User: The target is a helix-turn-helix domain-containing protein from Phenylobacterium sp.

Target sequence: MQRSVRPEAAQVPSAADAAVTALQTEIWRLVRARFEAQRESRGLTQAALAAQLGVPRTQVCVWLREPGRMTVKAAARLLIAMGAELRCQVEERPVDGIKP

Starting binder: SDLIEKFEKFQKFIKEKAKEKGKPYSQEKVAKEYKGYEDEDEPMSPEEAYEDYLKNGNEEDEDWWDTLLYIAYLFYKKVKKLLA

Predicted complex (target, then binder):
């Protein structure tokens, strides 16, 4: 239970919070794009995808509807089911000319 | 009707789950948060969604609660339409 009184001033997210949101959105966008491509190429449906994963169809709907509901686990399961996988790289942040 | 009976069974189920798991549940909040969530390609009835959840749902999956809330929204929407 969080007891801090966080006024709407929490509307200024930290750099870490912004990075989390950006990463979640990017992963979601990639998964969603793969689904759309599979829909167009072979008629994939959310129902068929759910059946392949052994999960409720509504869970797939929730995952694909917006970025905030898809975990990394869910993204990986969806991509494997669609014959794909995510590969990621870590890049240096360009911060004031400081190099690691 | 069959819809109202299933709705009442679902309401009992989700309220008990919310209490058991310490999850917040409110019909008013669900109606607000999940508006527009429907699968645009293949709409699913709330009855089908609930049966599908009972067959395939896994409470050890952290995503299950949002799925139940979405089903709650589907029931709310259909029952509201019936009573209008």
């Amino acid at each position: 239970m969080q007891r801090s009184v966080r006024p709407e001033a929490a509307q200024v997210p930290s750099a870490a919070d912004a990075a989390v949101t950006a990463l979640q959105t990017e992963i979601w966008r990639l998964v969603r794009a793969r689904f759309e491509a599979q829909r167009e190429s072979r008629g994939l449906t959310q129902a068929a995808l759910a059946a392949q994963l052994g999960v409720p169809r509504t869970q797939v709907c929730v995952w694909l509807r917006e970025p905030g509901r898809m975990t990394v686990k869910a993204a990986a399961r969806l991509l494997i089911a669609m014959g794909a996988e995510l590969r990621c790289q870590v890049e240096e942040r360009p911060v004031d000319g400081i190099k690691p | 009707s069959d819809l109202i009976e299933k709705f009442e069974k679902f309401q009992k189920f989700i309220k008990e789950k919310a209490k058991e798991k310490g999850k917040p549940y409110s019909q008013e909040k669900v109606a607000k948060e999940y508006k527009g969530y429907e699968d645009e390609d293949e709409p699913m009835s709330p009855e089908e969604a609930y049966e599908d959840y009972l067959k395939n749902g896994n409470e050890e999956d952290e995503d299950w609660w949002d799925t139940l809330l979405y089903i709650a929204y589907l029931f709310y929407k259909k029952v509201k339409k019936l009573l209008a």

All structures and effects on binding here are predictions, presumably reasonable but not measured.

The first round is Y37W. This binder loop tyrosine lies against the target's V62, R65, E66 and R69, hydrogen-bonding to the last two. What happens?

Reply: The modelled interface improves greatly, and Y37W is carried forward. Tryptophan touches the same four residues without the hydrogen bonds, so its broader ring probably matters more than the hydroxyl. The binder's Y34 stops packing on target R69, but its E40 and D41 gain hydrogen bonds to target Q46, and its D66 reaches target V62.

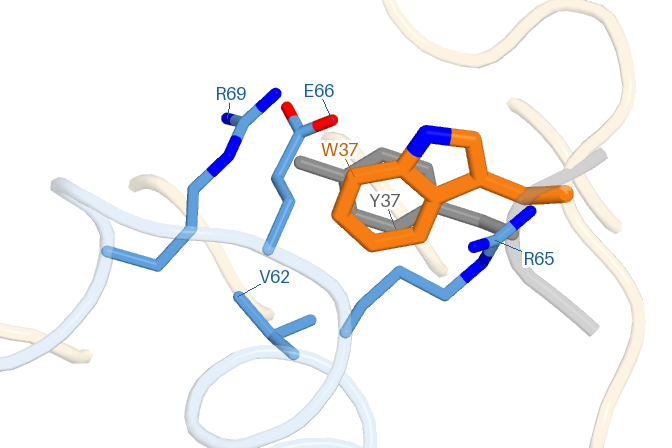
Y37W beside target V62, R65, E66 and R69, with the old side chain gray, the new one orange and target residues blue. These views use one predicted model apiece and draw its polar contacts as dashes; the description keeps to bonds found in a majority of the models.

User: What about E33K in binder helix 2? The glutamate forms a salt bridge with target R69, close to the like-charged target E66.

Reply: It scores below the running best. Lysine only grazes target E66, and binder W37 loses its contact with R69. Giving up the salt bridge may be costly in this setting.

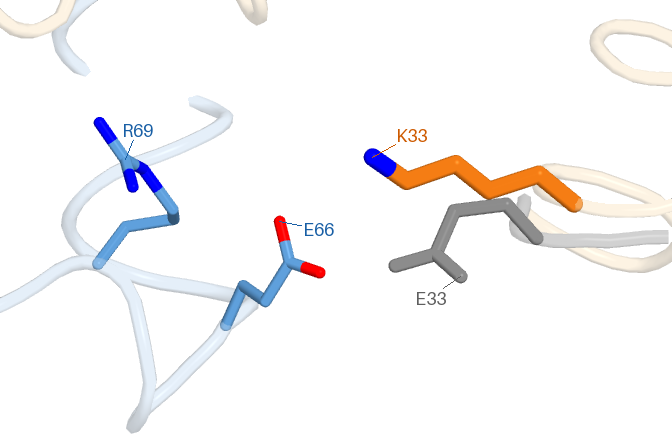
E33K with target E66 and R69.

User: Next is Y76W in binder helix 4, where the tyrosine makes no lasting target contact.

Reply: Predicted binding is essentially unchanged, so the tyrosine stays. Tryptophan makes no lasting contact either.

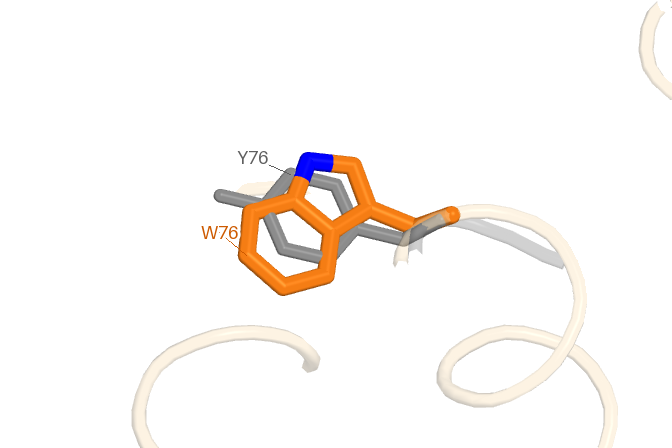
Y76W, with no target residue near enough to draw.

User: And G36Q? This binder loop glycine hydrogen-bonds to target R65 through its backbone.

Reply: The variant is a poorer predicted binder. The backbone bond survives, but the side chain adds no contact, and binder D66 leaves target V62. Glycine's flexibility may suit the loop just before W37.

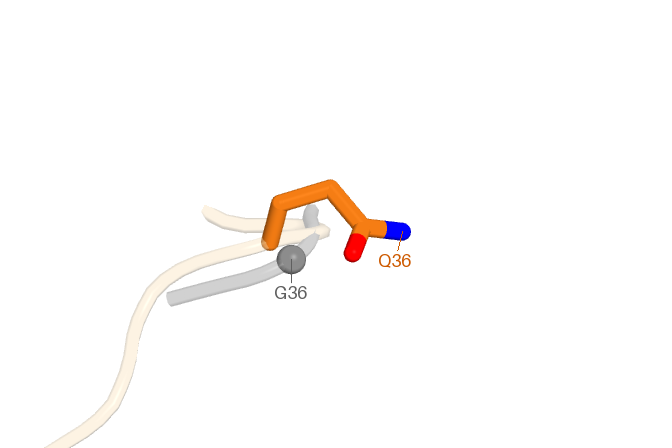
G36Q, with no target residue within drawing range.

User: How does N56V fare? The asparagine, in binder helix 3, rests on target V55 and P56.

Reply: The modelled interaction gets weaker. Valine touches the same pair, while binder D61 loses a salt bridge to target K73. The local contacts don't explain the decline.

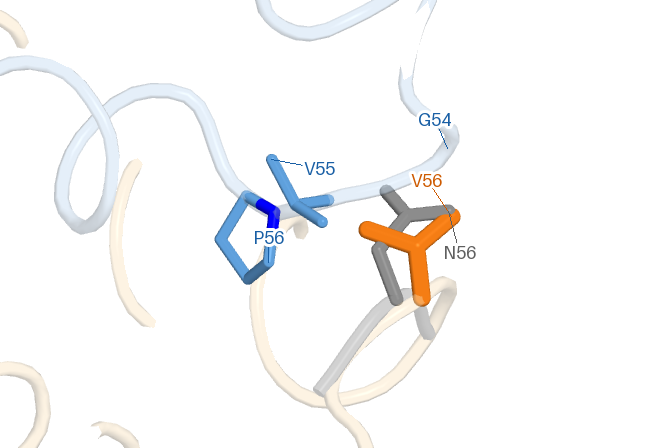
N56V near target G54, V55 and P56.

User: Now E33K, D39E and M44I together. Binder E33 pairs with target R69, while in the loop D39 brushes target C61 and M44 lies against target R57.

Reply: This combination is predicted to bind more weakly. The binder's K33 sits near the like-charged R69, I44 keeps the R57 contact, and a backbone bond to target R65 comes from E39 instead of G36. Repulsion could contribute, as E33K alone also lowers this design's standing.

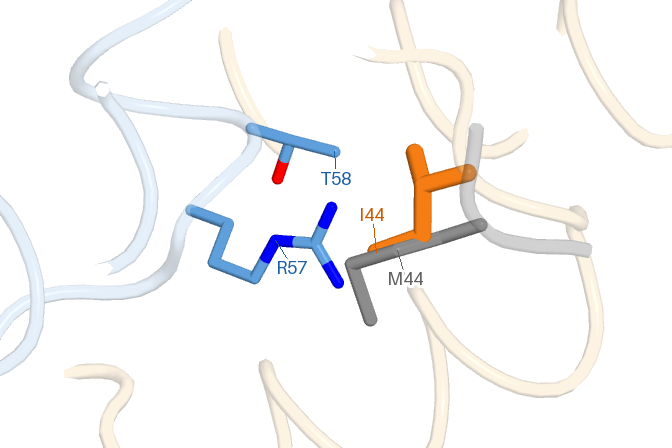
M44I with target R57 and T58.

User: What of D52E, E62D and L74Y? Binder D52, in helix 3, touches target P56 and hydrogen-bonds to the backbone of R57. Binder E62, in a loop, rests on target T71, and L74, in helix 4, grazes target T58.

Reply: The modelled interface deteriorates sharply, and the binder can't be placed reliably. A backbone hydrogen bond may need aspartate's exact reach, but any of the three could be responsible.

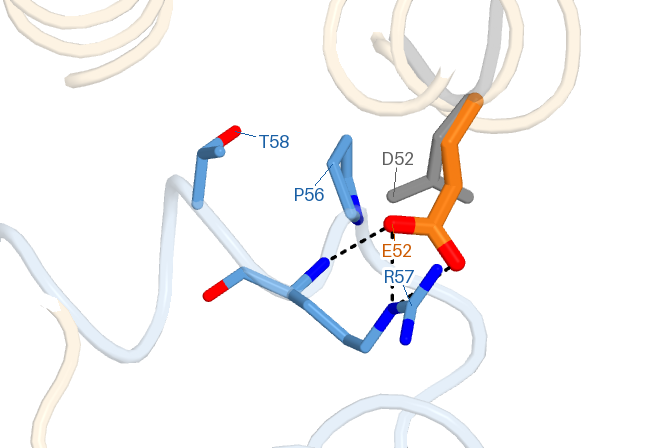
D52E beside target P56, R57 and T58.

User: Then come K29E, Y53W and D63V. Binder K29, in helix 2, has no stable contact, and Y53, in helix 3, lies on target P56. The binder's loop residue D63 touches and hydrogen-bonds to target W63.

Reply: This is a better predicted binder, and all three mutations join Y37W in the running best. E29 stays clear of the target, W53 remains on P56, and V63 nestles against target Q59, W63 and R69. Binder D61 gains a hydrogen bond to Q59 and loses its bridge to target K73. A nonpolar valine plausibly suits the target's tryptophan, though its contribution isn't isolated.

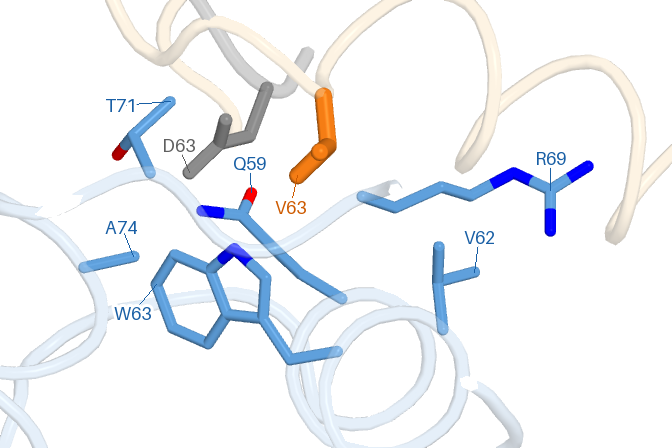
D63V among target Q59, V62, W63, R69, T71 and A74.

User: What about A49M, N56L and Y70F? In binder helix 3, A49 grazes target T58 and N56 touches target V55 and P56. In helix 4, Y70 covers target T58, C61 and V62.

Reply: The variant scores far below the running best. M49 now presses on T58, L56 keeps both contacts, and F70 holds only C61 and V62. Methionine might crowd the ring away from T58, or the hydroxyl might be missed. It is also the second decline involving a nonpolar residue at binder position 56.

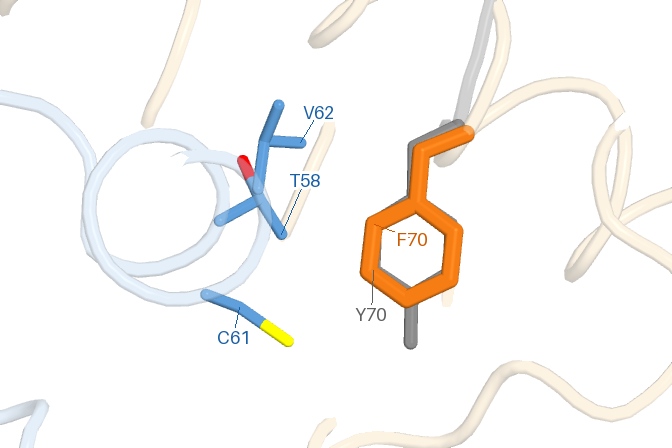
Y70F with target T58, C61 and V62.

User: And T67N alone? This threonine in binder helix 4 sits against target T58 and Q59.

Reply: The modelled interaction gets much weaker. Asparagine keeps both contacts and even hydrogen-bonds to both residues, but binder W53 comes off target P56, while M44 meets T58. Threonine's compact shape probably fits better, and added hydrogen bonds need not repay disturbed packing.

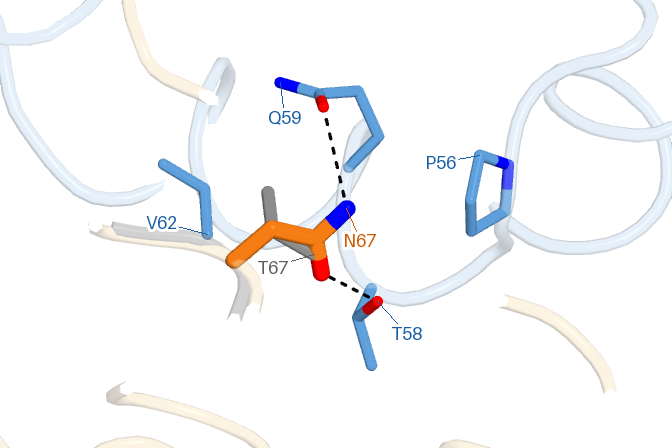
T67N near target P56, T58, Q59 and V62.

User: What does M44I do by itself, replacing the binder methionine that leans on target R57?

Reply: It scores about level with the running best and isn't kept. Isoleucine also leans on R57, so either nonpolar side chain seems adequate.

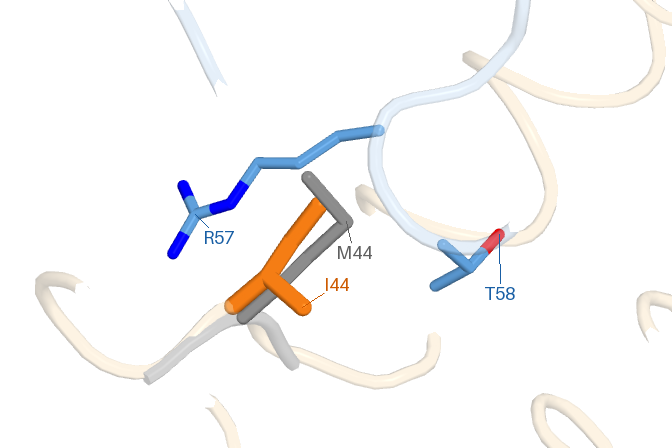
M44I alongside target R57 and T58.

User: Next are D41L, M44F and D66V. The binder's loop residue D41 forms a salt bridge with target R39, touches T45 and Q46, and bonds to the Q46 backbone. Binder M44 lies on target R57, and D66, in helix 4, packs and pairs with target R69.

Reply: The design is predicted to bind far more weakly, with no dependable docked structure. Removing two acidic partners of target arginines is a likely cause, though phenylalanine's bulk could also matter.

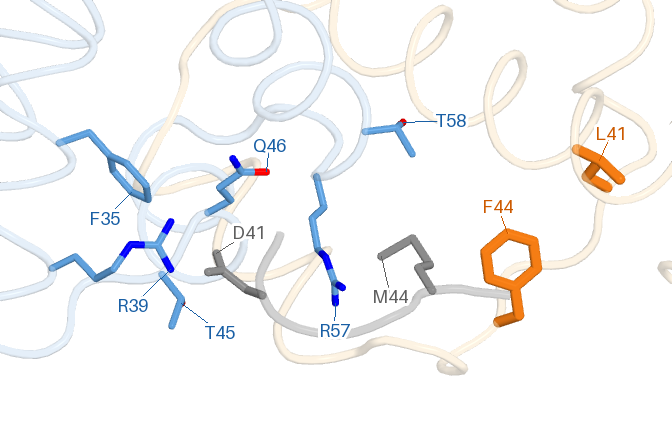
D41L and M44F overlaid on the earlier design's pose, with target F35, R39, T45, Q46, R57 and T58.

User: How about E42D, W53K and E62H? The binder's loop residue E42 has a backbone bond to target R57, its W53 covers target P56, and its E62 touches target T71.

Reply: This is a much poorer predicted binder, and its position on the target is too uncertain to read contacts. Lysine removes an aromatic face from the proline and adds positive charge near an arginine-rich surface, which may hurt, but the three effects can't be separated.

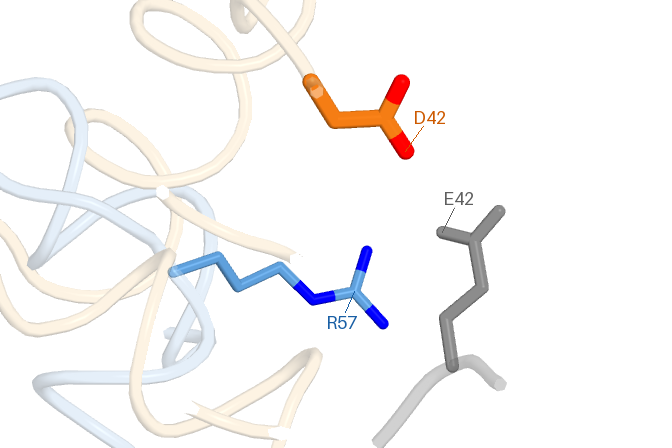
E42D overlaid on the earlier design's pose, with target R57.

User: Consider E33M, E38L and E42I. These binder glutamates respectively pair with target R69, brush R65 and make a backbone bond to R57.

Reply: The modelled interface deteriorates badly. M33 hardly reaches R69, while L38 and I42 hold no contact. Binder G36 loses its bond to R65, W37 leaves R69, and E40 trades target R32 for R65. Stripping three negative charges probably unsettles the loop against this basic surface.

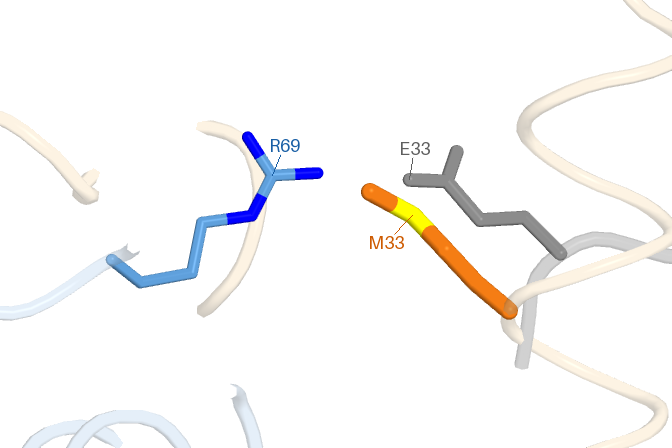
E33M with target R69.

User: What if E33K is made on the current running best, where the binder's glutamate still pairs with target R69?

Reply: This time predicted binding hardly changes, and the mutation isn't adopted. Lysine forms a salt bridge with target E66, which it lacks in the earlier rounds. Binder W37 shifts from target R69 to C61, and E38 takes over G36's backbone bond to R65. The new charge pair may offset the lost one, so the effect seems to depend on the surrounding design.

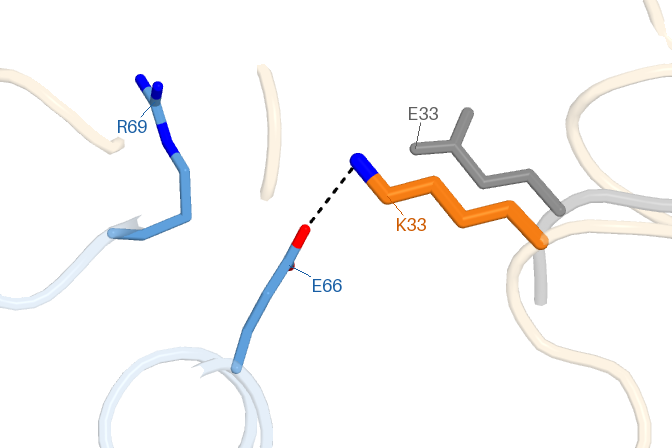
E33K shown with target E66 and R69.

User: And K12E, in binder helix 1, where the lysine has no persistent target contact?

Reply: The modelled interaction stays about the same, so K12 remains. Glutamate finds no partner either, suggesting that extra negative charge here does little.

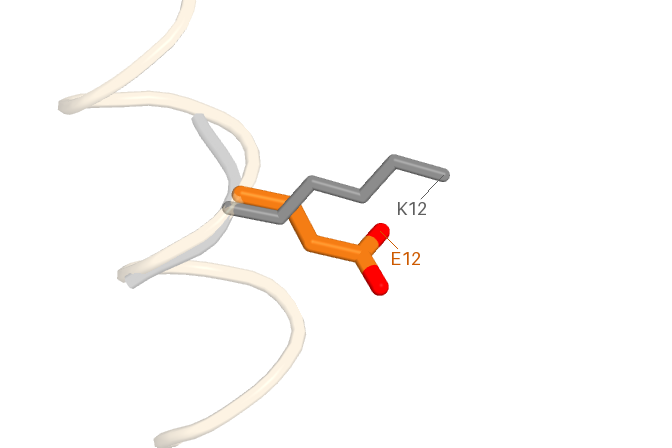
K12E, with no target residue close enough to show.

User: Now K32R, D61H and E62M. Binder K32, in helix 2, has no lasting contact. In the loop, D61 touches and hydrogen-bonds to target Q59 and pairs with R77, while E62 rests on target T71.

Reply: The variant scores well below the running best. Binder R32 finds no partner, M62 stays on T71, and H61 touches target Q59 and W63 without the hydrogen bond or salt bridge. Binder E33 and W37 also lose target R69. Losing aspartate's polar contacts is a plausible cause, though not an isolated one.

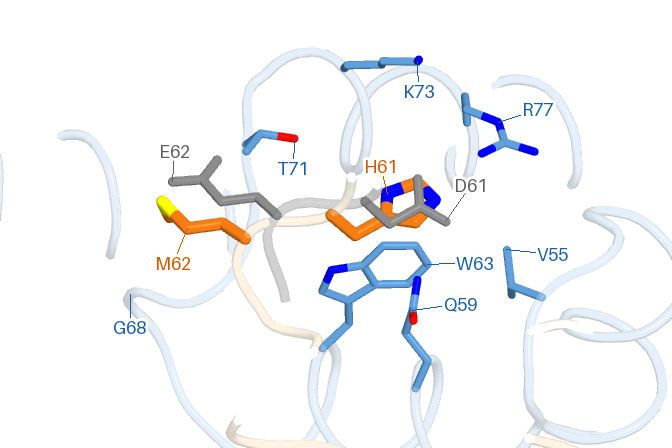
D61H and E62M with target V55, Q59, W63, G68, T71, K73 and R77.

User: What about D52G, V63W and I71L? Binder D52 holds target P56 and the R57 backbone, V63 fits against target Q59, W63 and R69, and I71, in helix 4, touches target T58.

Reply: Predicted binding is far weaker, and no trustworthy arrangement of the complex emerges. Glycine removes the side chain that bonds to R57 and can destabilize a helix, while tryptophan may be too large for valine's space. Leucine's part is unknown.

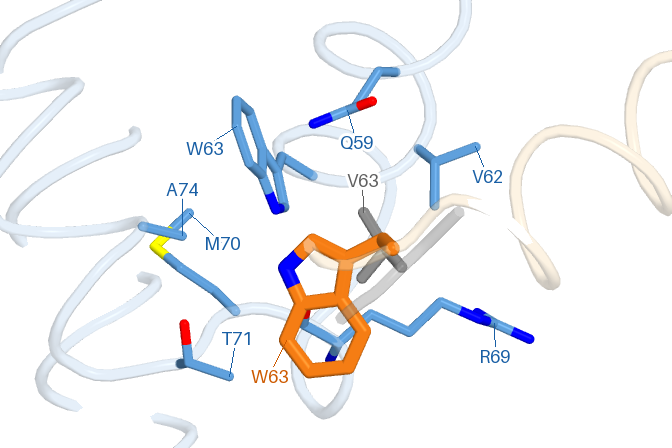
V63W overlaid on the earlier design's pose, among target Q59, V62, W63, R69, M70, T71 and A74.

User: And D39E alone? This binder loop aspartate only skims target R57 and C61.

Reply: It scores about the same as the running best and isn't kept. Glutamate skims target R57 and T58, so either acid seems acceptable at this marginal position.

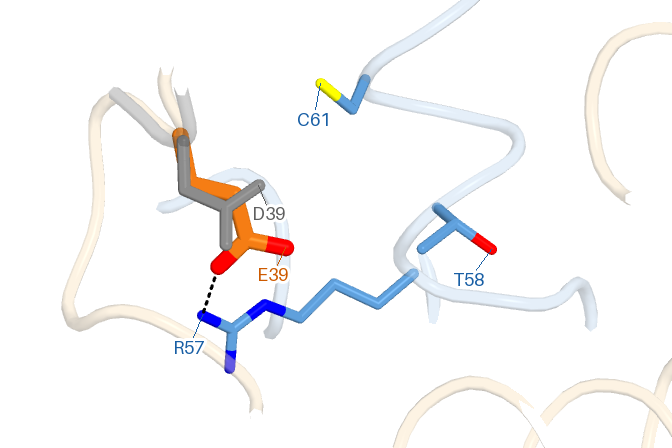
D39E near target R57, T58 and C61.

User: Which design is best overall, and what does this target want from a binder?

Reply: The best carries K29E, Y37W, Y53W and D63V. It is predicted to bind far more tightly than the starting design, with a confidently modelled interface.

Final binder: SDLIEKFEKFQKFIKEKAKEKGKPYSQEEVAKEYKGWEDEDEPMSPEEAYEDWLKNGNEEDEVWWDTLLYIAYLFYKKVKKLLA

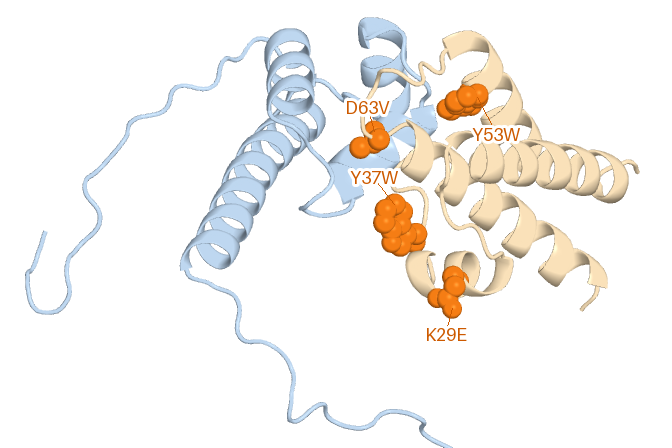
The whole final complex, with the target pale blue, the binder pale orange and side chains that differ from the start as orange spheres.

The predictions favor close packing along the target's stretch from V55 to R69. The clearest gain is tryptophan at binder position 37, against target V62, R65, E66 and R69, with glycine before it. Binder T67, Y70 and I71 gather around target T58, with threonine strongly preferred to asparagine. Binder W53 and N56 cover target P56, and V63 meets target W63, although the aromatic at 53 and the valine at 63 gain only as part of a group. Methionine or isoleucine serves at binder position 44.

Around that packing, the predictions favor acids facing the target's arginines: binder E40 and D41 at R39, E40 also at R32, D61 at R77, and D66 and the more negotiable E33 at R69. Binder D52 adds a hydrogen bond to the target's R57 backbone. Evidence for most of these comes from modelled contacts and combined mutations.

The predictions argue against removing several interface acids at once, putting nonpolar residues at binder position 56, or trading snug packing for extra hydrogen bonds. Single mutations away from the interface, at binder positions 12 and 76, bring no predicted benefit.